# A nanobody against TsaE

TsaE from Bacteroidia is a protein of the pathway that makes the tRNA modification threonylcarbamoyladenosine. The site addressed here combined a largely hydrophobic helix, neighbouring strands and loops bearing acidic residues.

Target sequence: MGDGTVFALYGDMGVGKTTLIKAICKELGVEETVTSPTFAIVNEYSLPDGAPVYHFDCYRVEKLEELVDLGFEEYVYSDALCFIEWPELVEPLLPEGTVKVTIRGRDNGSRVVDINR

Starting nanobody: QVQLVESGGRLVQTGGSLRLSCAASGDTFGRLRMGWFRQAPGKEREFVAAIIWFNGRTYYADSVAGRFTISRDNAKNTVALQMNSLKPEDTAIYYCAASAIGSEALVTRYWGQGTQVTVSS

Predicted complex (target, then binder):
Amino acid sequence: MGDGTVFALYGDMGVGKTTLIKAICKELGVEETVTSPTFAIVNEYSLPDGAPVYHFDCYRVEKLEELVDLGFEEYVYSDALCFIEWPELVEPLLPEGTVKVTIRGRDNGSRVVDINR
Amino acid sequence: QVQLVESGGRLVQTGGSLRLSCAASGDTFGRLRMGWFRQAPGKEREFVAAIIWFNGRTYYADSVAGRFTISRDNAKNTVALQMNSLKPEDTAIYYCAASAIGSEALVTRYWGQGTQVTVSS
């Protein structure tokens, strides 16, 4: 596992987390419409070679058990590309090597991104 | 900001082989795809080969498939292009390219300065 496949995205509502996920998926050749999974918690997309991409939105999740019951660890340890919006509650379940992406807005309307492991 | 430095371009004869290398430095954690493009005199820049960083899958232009091989070395942050069975039409400036999450939360493409490959008859 030289490079991380799990991306945890931090930032306030409307700062551009989903927009960034859309841009990444487009760069990698995903053809499906990428939207935050408001009620299903997870959406699945396909890379051109058929490999899955999992997109989580944990905004509405209230308890860690909901994600455990969904099988969250099976997704993030599957070697598939995973994007997680609002990852704060699920931090205990994230694999070592998860790429942490923090997006902050500036006063001039631009955005700053910080990427850490 | 990702910086890319190519090396290995030179003059070779038709049928020969050449290996190009590209070293990446800077903020490389958000890397998505790395690869090679080329531009011959009077032509548009064209795709040659790419590798998807997280899973290692490779893609090639039809004109080079079977002759060129892209590879990566994660430990050294490098991408290489092995070019075999070279033809005069492979003559071009070869550019390393990387797409990555940029400092403004956008997917940004970065380019090297290019390395000249010339294939003589």

All structures and outcomes below were computed rather than measured, and real binding may differ. Numbering is sequential along each chain and follows no antibody scheme.

In the starting model, the binder's CDR1 and CDR3 met the target helix around Ile24 and Glu27. CDR3 also paired with the target strand at Val113, while CDR2 reached the loops. Each round mutated the template, meaning the best design so far.

## Round 1: W53D and F54Y

Benchmarked against the template, the W53D/F54Y variant ranked lower for predicted binding. In CDR2, Trp53 had hydrogen-bonded to target Asp3, and Phe54 had rested against Thr5, Leu47 and Leu81. Neither replacement kept a stable contact, the pose shifted, and binder Phe29 left target Arg117. Repulsion between the new aspartate and Asp3 may have contributed.

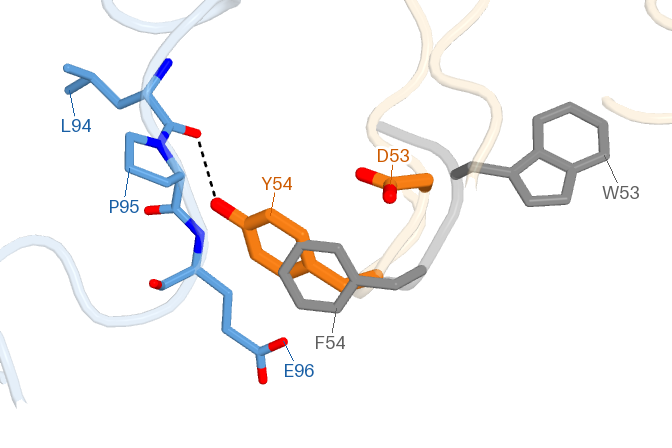
W53D and F54Y, with the old binder laid onto the new pose, old side chains gray, new ones orange and target Leu94, Pro95 and Glu96 blue. These views use one predicted model apiece and draw its polar contacts as dashes; the text counts only contacts that most of the models share.

## Round 2: R57Q and S103N

Once R57Q and S103N were made, the modelled interaction was about as strong as before, and the template was retained. CDR2 lost its salt bridge to target Asp49, while Asn103 in CDR3 kept the backbone hydrogen bond to Val113. New contacts from binder Phe29 to target Val99 and binder Leu32 to target Glu27 may have offset the loss.

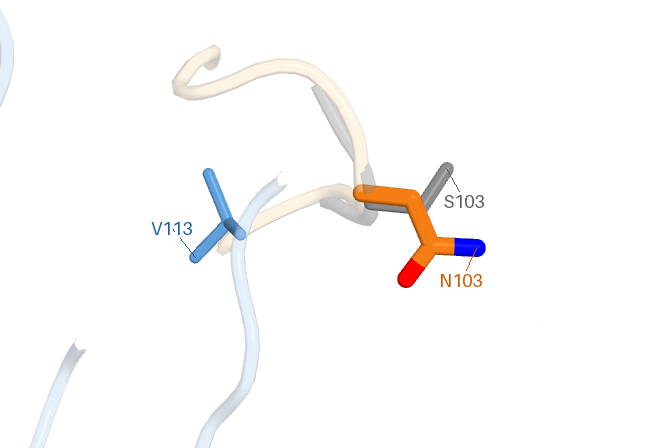
S103N beside target Val113.

## Round 3: F54W and R57P

For the F54W/R57P variant, predicted binding strength shrank sharply. These CDR2 positions had supplied hydrophobic packing and the salt bridge to target Asp49, but the variant could not be placed reliably. Since losing that bridge was tolerated in round 2, tryptophan's bulk or proline's backbone restriction seemed a likelier cause.

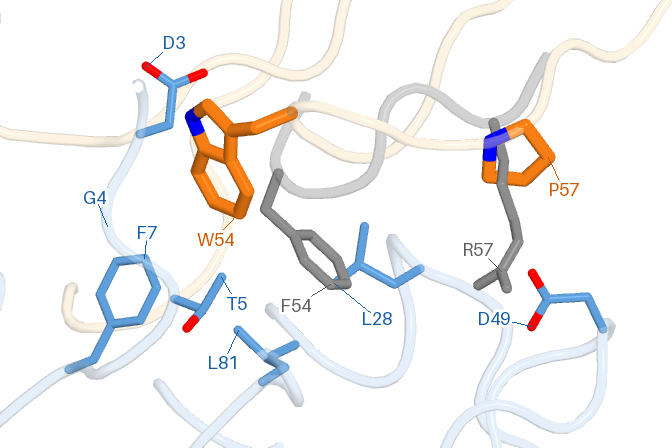
F54W and R57P overlaid on the earlier pose, near target Thr5, Asp49 and Leu81.

## Round 4: S103M and A105W

With S103M and A105W, the binder was predicted to hold the target less firmly. In CDR3, Met103 lost the backbone bond to target Val113 and only grazed Arg111, while Trp105 lost alanine's contact with target Ile103. Binder Leu32 gained contact with Glu27, but the larger side chains may have displaced CDR3 from the strand.

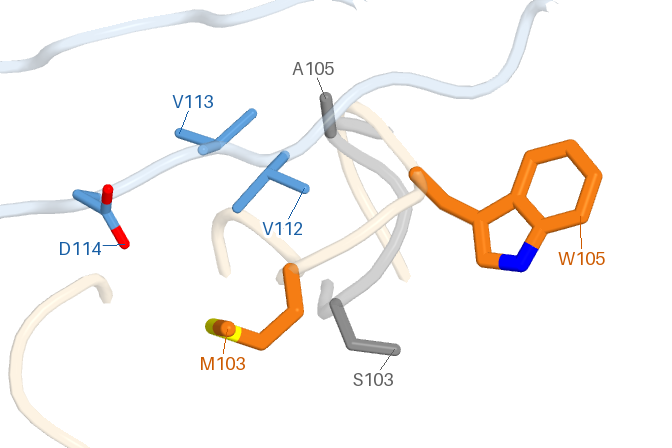
S103M and A105W near target Val112, Val113 and Asp114, with the old binder laid onto the new pose.

## Round 5: L32R and I101L

With L32R and I101L in place, the binder appeared to underperform the template badly in the prediction, and its pose was uncertain. Leu32 in CDR1 had touched target Ile24, and Ile101 in CDR3 had nestled among Leu20, Ile24, Val113 and Ile115. Burying a charge there would be costly, although leucine's different branching could also have mattered.

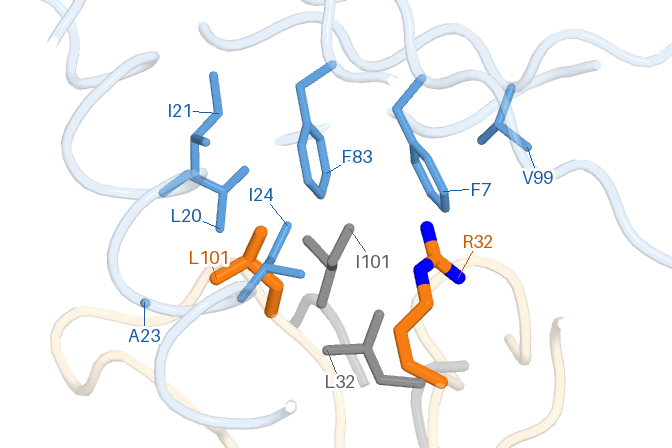
L32R and I101L overlaid on the earlier pose, near target Phe7, Leu20 and Ile24.

## Round 6: S99Y and I101P

Against the template, the S99Y/I101P variant ranked far lower for predicted binding. No dependable arrangement emerged. In CDR3, Ser99 had hydrogen-bonded to target Glu27, where tyrosine may have been too large. Proline probably could not reproduce Ile101's reach between the target's helix and strand.

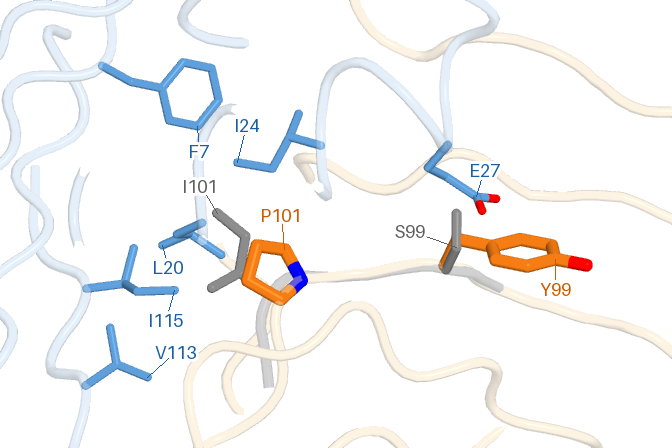
S99Y and I101P overlaid on the earlier pose, near target Leu20, Ile24, Glu27 and Ile115.

## Round 7: S99R and S103G

Once S99R and S103G were made, the computed interaction was severely undermined, leaving the docking unresolved. The two CDR3 serines had bonded to target Glu27 and Val113, respectively. Arginine complements glutamate in charge, but binder Arg33 and Arg109 already paired with Glu27, so another may have crowded them. Glycine may also have loosened the loop.

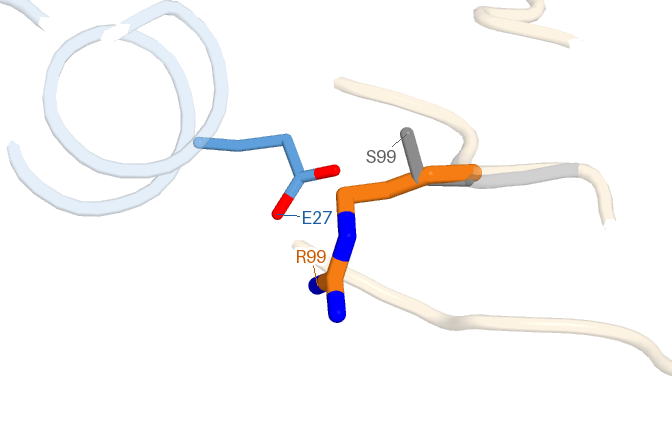
S99R overlaid on the earlier pose, beside target Glu27.

## Round 8: W53D and S103G

For the W53D/S103G variant, expected binding strength fell steeply, with no trustworthy pose. Binder Trp53 had bonded to target Asp3, and Ser103 to the backbone of Val113. Charge repulsion and added flexibility were both plausible causes, but neither mutation was tested alone.

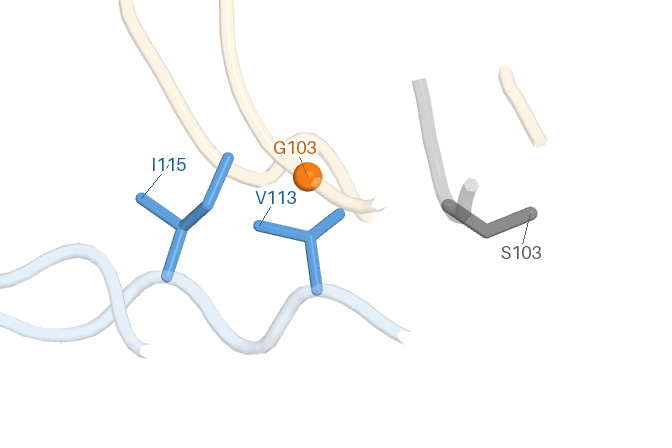
S103G overlaid on the earlier pose, near target Val113 and Ile115.

## Round 9: S103Q and E104R

With S103Q and E104R, the modelled binder held the target far less firmly and lacked a settled position. Next to the strand-pairing Ser103, binder Glu104 had only brushed target Arg111 and Val113. Reversing its charge may have introduced repulsion from Arg111, while glutamine may have hindered the pairing.

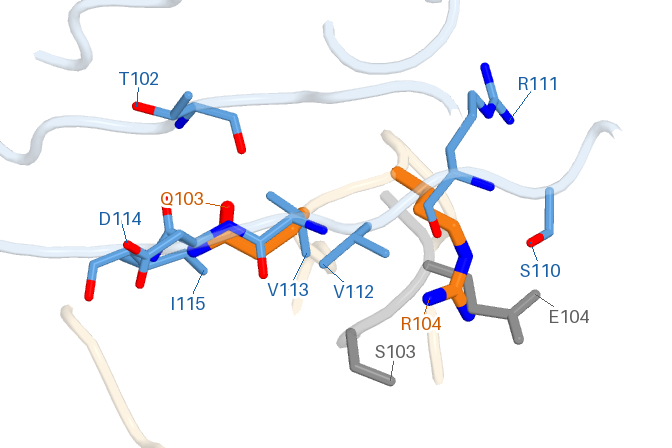
S103Q and E104R overlaid on the earlier pose, near target Arg111 and Val113.

## Round 10: F29Y and F54S

With F29Y and F54S in place, the binder was predicted to outbind the template, and replaced it. Tyr29 in CDR1 kept phenylalanine's contact with target Arg117. Ser54 still touched target Thr5 but gave up Leu47 and Leu81. Meanwhile binder Ile52, Arg57 and Tyr59 gained contacts with target Leu47, Ala51 and Pro48, respectively. A smaller residue at 54 may have let the rest of CDR2 settle closer.

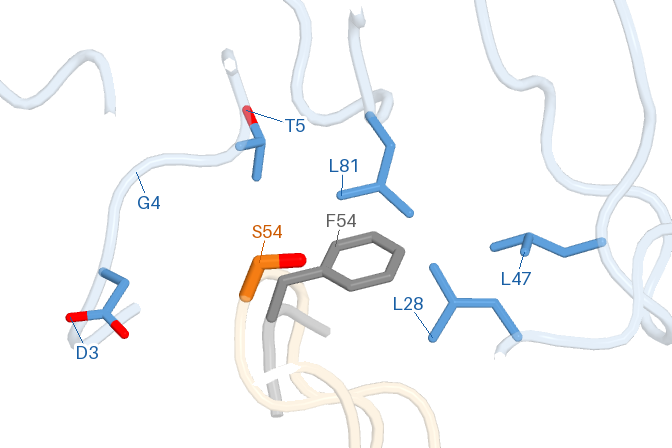
F54S near target Thr5, Leu47 and Leu81.

## Round 11: Y29D and S99K

Benchmarked against the new template, the Y29D/S99K variant ranked much lower for computed binding. Its placement was unreliable. Binder Tyr29 had leaned on target Arg117, and Ser99 had bonded to Glu27. Both replacements offered complementary charges, but these may not have repaid the loss of aromatic packing and a compact hydrogen bond.

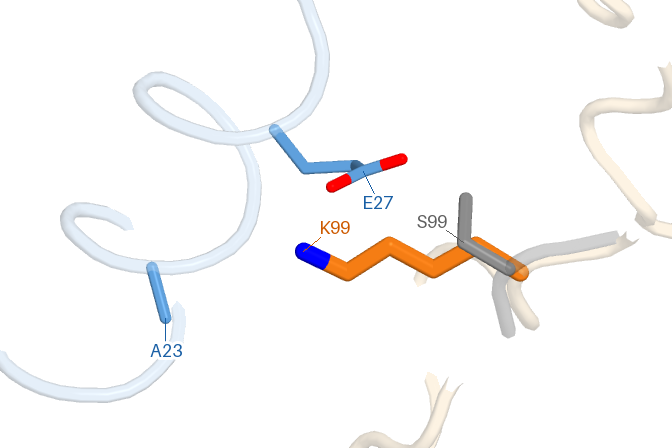
S99K overlaid on the earlier pose, near target Ala23 and Glu27.

## Round 12: L32W and A105L

Once L32W and A105L were made, the predicted interaction was greatly weakened, and no clear binding mode remained. Binder Leu32 had met target Ile24, and Ala105 had met target Ile103. Both mutations added volume while staying hydrophobic, suggesting that at least one position lacked room.

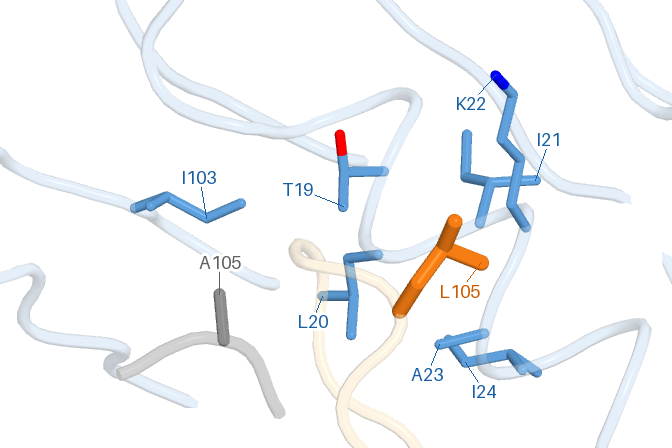
A105L overlaid on the earlier pose, near target Leu20, Ala23 and Ile103.

## Round 13: R31L and L106T

For the R31L/L106T variant, predicted binding strength grew, and it became the template. In CDR1, Arg31 had skimmed target Asp3, whereas Leu31 made no lasting contact. In CDR3, Thr106 remained as marginal to target Leu20 as leucine had been. The benefit may have been indirect: binder Arg33 gained contact with target Leu28, and Glu104 formed a hydrogen bond to the backbone of target Arg111.

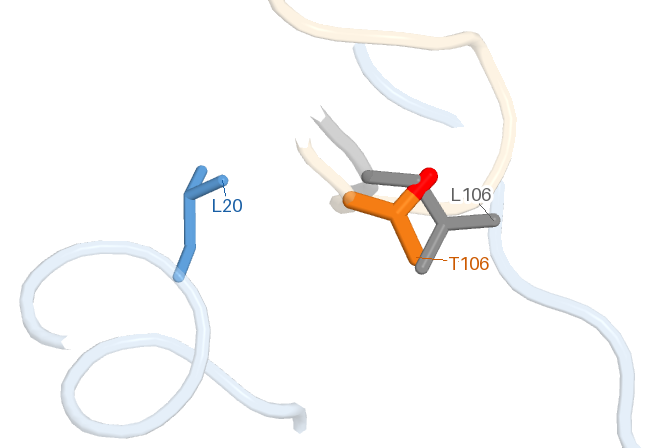
L106T beside target Leu20.

## Round 14: Y29L and G102T

With Y29L and G102T, the binder was expected to hold the target more firmly, and both were carried forward. Binder Tyr29 by now lay against target Ile115, an aliphatic partner that leucine retained. Thr102, like glycine, scarcely reached target Val113.

Binder Ser103 regained its backbone bond to Val113, which had lapsed in the template. Binder Ala105 moved from target Ile103 to Arg111, and Glu104 lost its bond to Arg111. Threonine, whose branched side chain favors an extended backbone, may have encouraged strand pairing, though its contribution was not isolated.

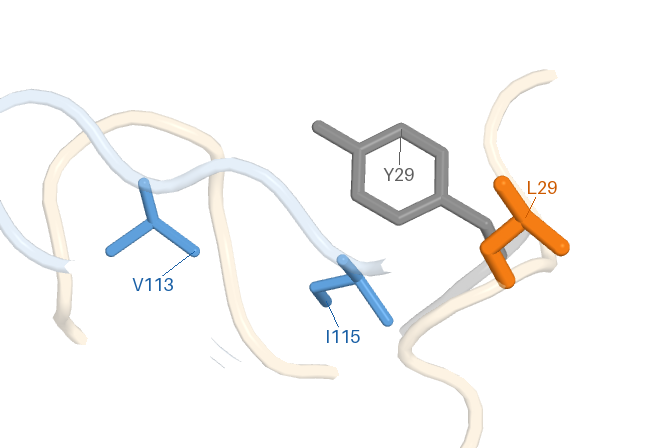
Y29L near target Val113 and Ile115.

## Round 15: S99T and E104G

With S99T and E104G in place, the modelled binder fell far short of the template. Thr99 still touched target Glu27 but lost serine's hydrogen bond, perhaps because the added methyl group turned the hydroxyl away. Gly104 kept only a glancing contact with target Arg111 and may have slackened CDR3. Binder Arg33 lost packing against Glu27, and Ile52 against Leu47, although binder Leu32 and Ala105 reached target Phe7 and Val113, respectively.

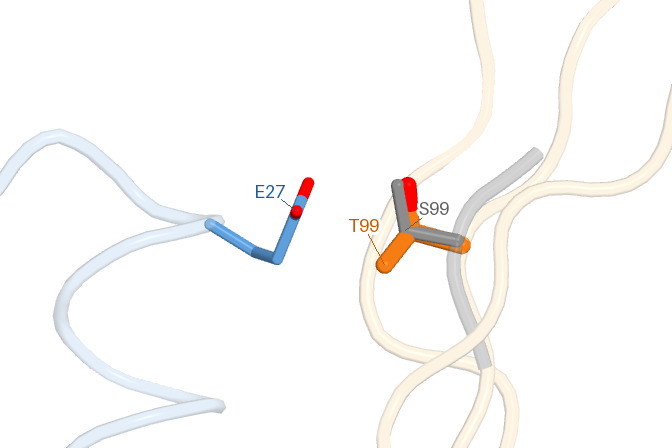
S99T beside target Glu27.

## Round 16: I101E and A105F

Compared with the template, the I101E/A105F variant ranked far lower for predicted binding and could not be docked with confidence. Binder Ile101 had sat among target Leu20, Ile24 and Ile115, probably a poor environment for a carboxylate. Phenylalanine may also have overfilled the space where Ala105 met target Arg111.

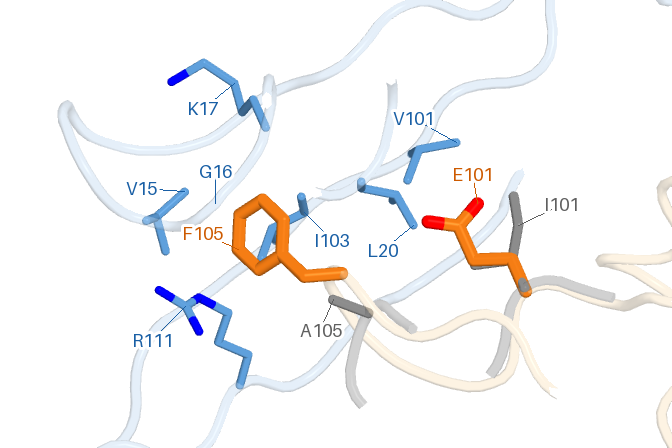
I101E and A105F overlaid on the earlier pose, near target Leu20, Ile103 and Arg111.

## Round 17: S54F and S103A

Once S54F and S103A were made, the computed interaction was weakened, and the template stood. Binder Ala103 preserved the backbone bond to target Val113. Phe54 kept serine's contacts with target Thr5 and Phe7 and added Leu28 and Leu81. However, binder Arg33 and Ile52 both lost Leu28, and Ile52 also lost Leu47. Consistent with round 10, the ring seemed to make contacts at its neighbours' expense.

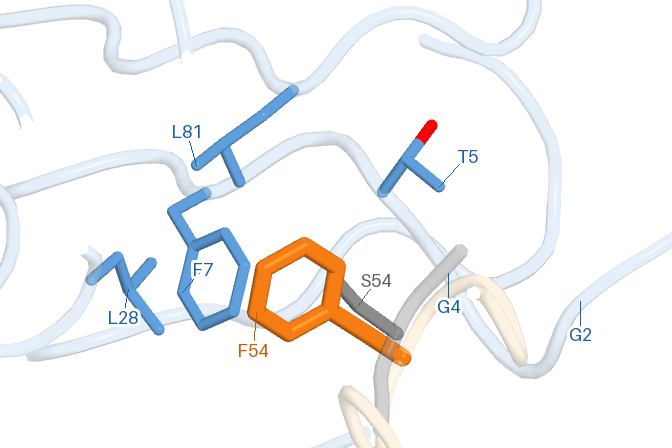
S54F near target Thr5, Phe7, Leu28 and Leu81.

## The resulting design

The best design came from round 14 and ranked far above the start for predicted binding, with a confidently modelled interface. It differed from the starting nanobody by F29L, R31L, F54S, G102T and L106T.

Final sequence: QVQLVESGGRLVQTGGSLRLSCAASGDTLGLLRMGWFRQAPGKEREFVAAIIWSNGRTYYADSVAGRFTISRDNAKNTVALQMNSLKPEDTAIYYCAASAITSEATVTRYWGQGTQVTVSS

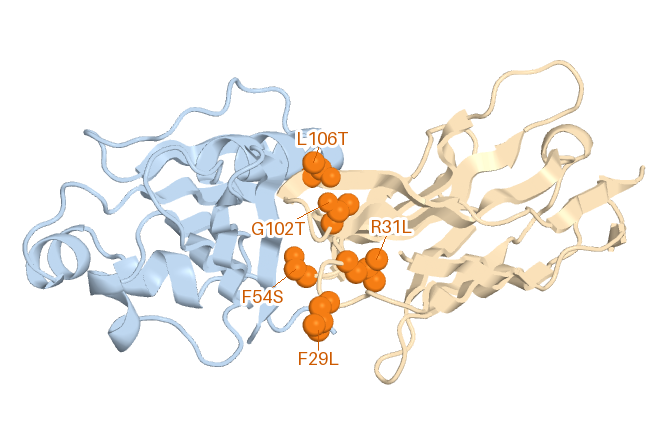
The final complex, with the target pale blue, the binder pale orange and side chains that differ from the start as orange spheres.

## What this target wants from a binder

The predictions favored aliphatic side chains over the target's hydrophobic surface. Binder Ile101 covered target Leu20, Ile24 and Ile115, supported by binder Leu32 and Val107 on the helix and Leu29 on the strand. Target Glu27 formed the polar centre, taking salt bridges from binder Arg33 and Arg109 and a hydrogen bond from the small Ser99.

Along the strand, the models favored backbone pairing between binder position 103 and target Val113, which serine, asparagine and alanine all allowed, together with a small residue at 105. In CDR2 they favored serine at 54, with binder Ile52 against target Leu28 and Leu47, and binder Arg57 and Tyr59 engaging target Asp49.

The predictions argued against charge at binder positions 32 and 101, aspartate at 53, aromatic rings at 54, bulk at 105, proline or glycine introduced into the contact loops, and every replacement tried for Ser99 or Glu104. Because mutations always came in pairs, each of these preferences remains an inference.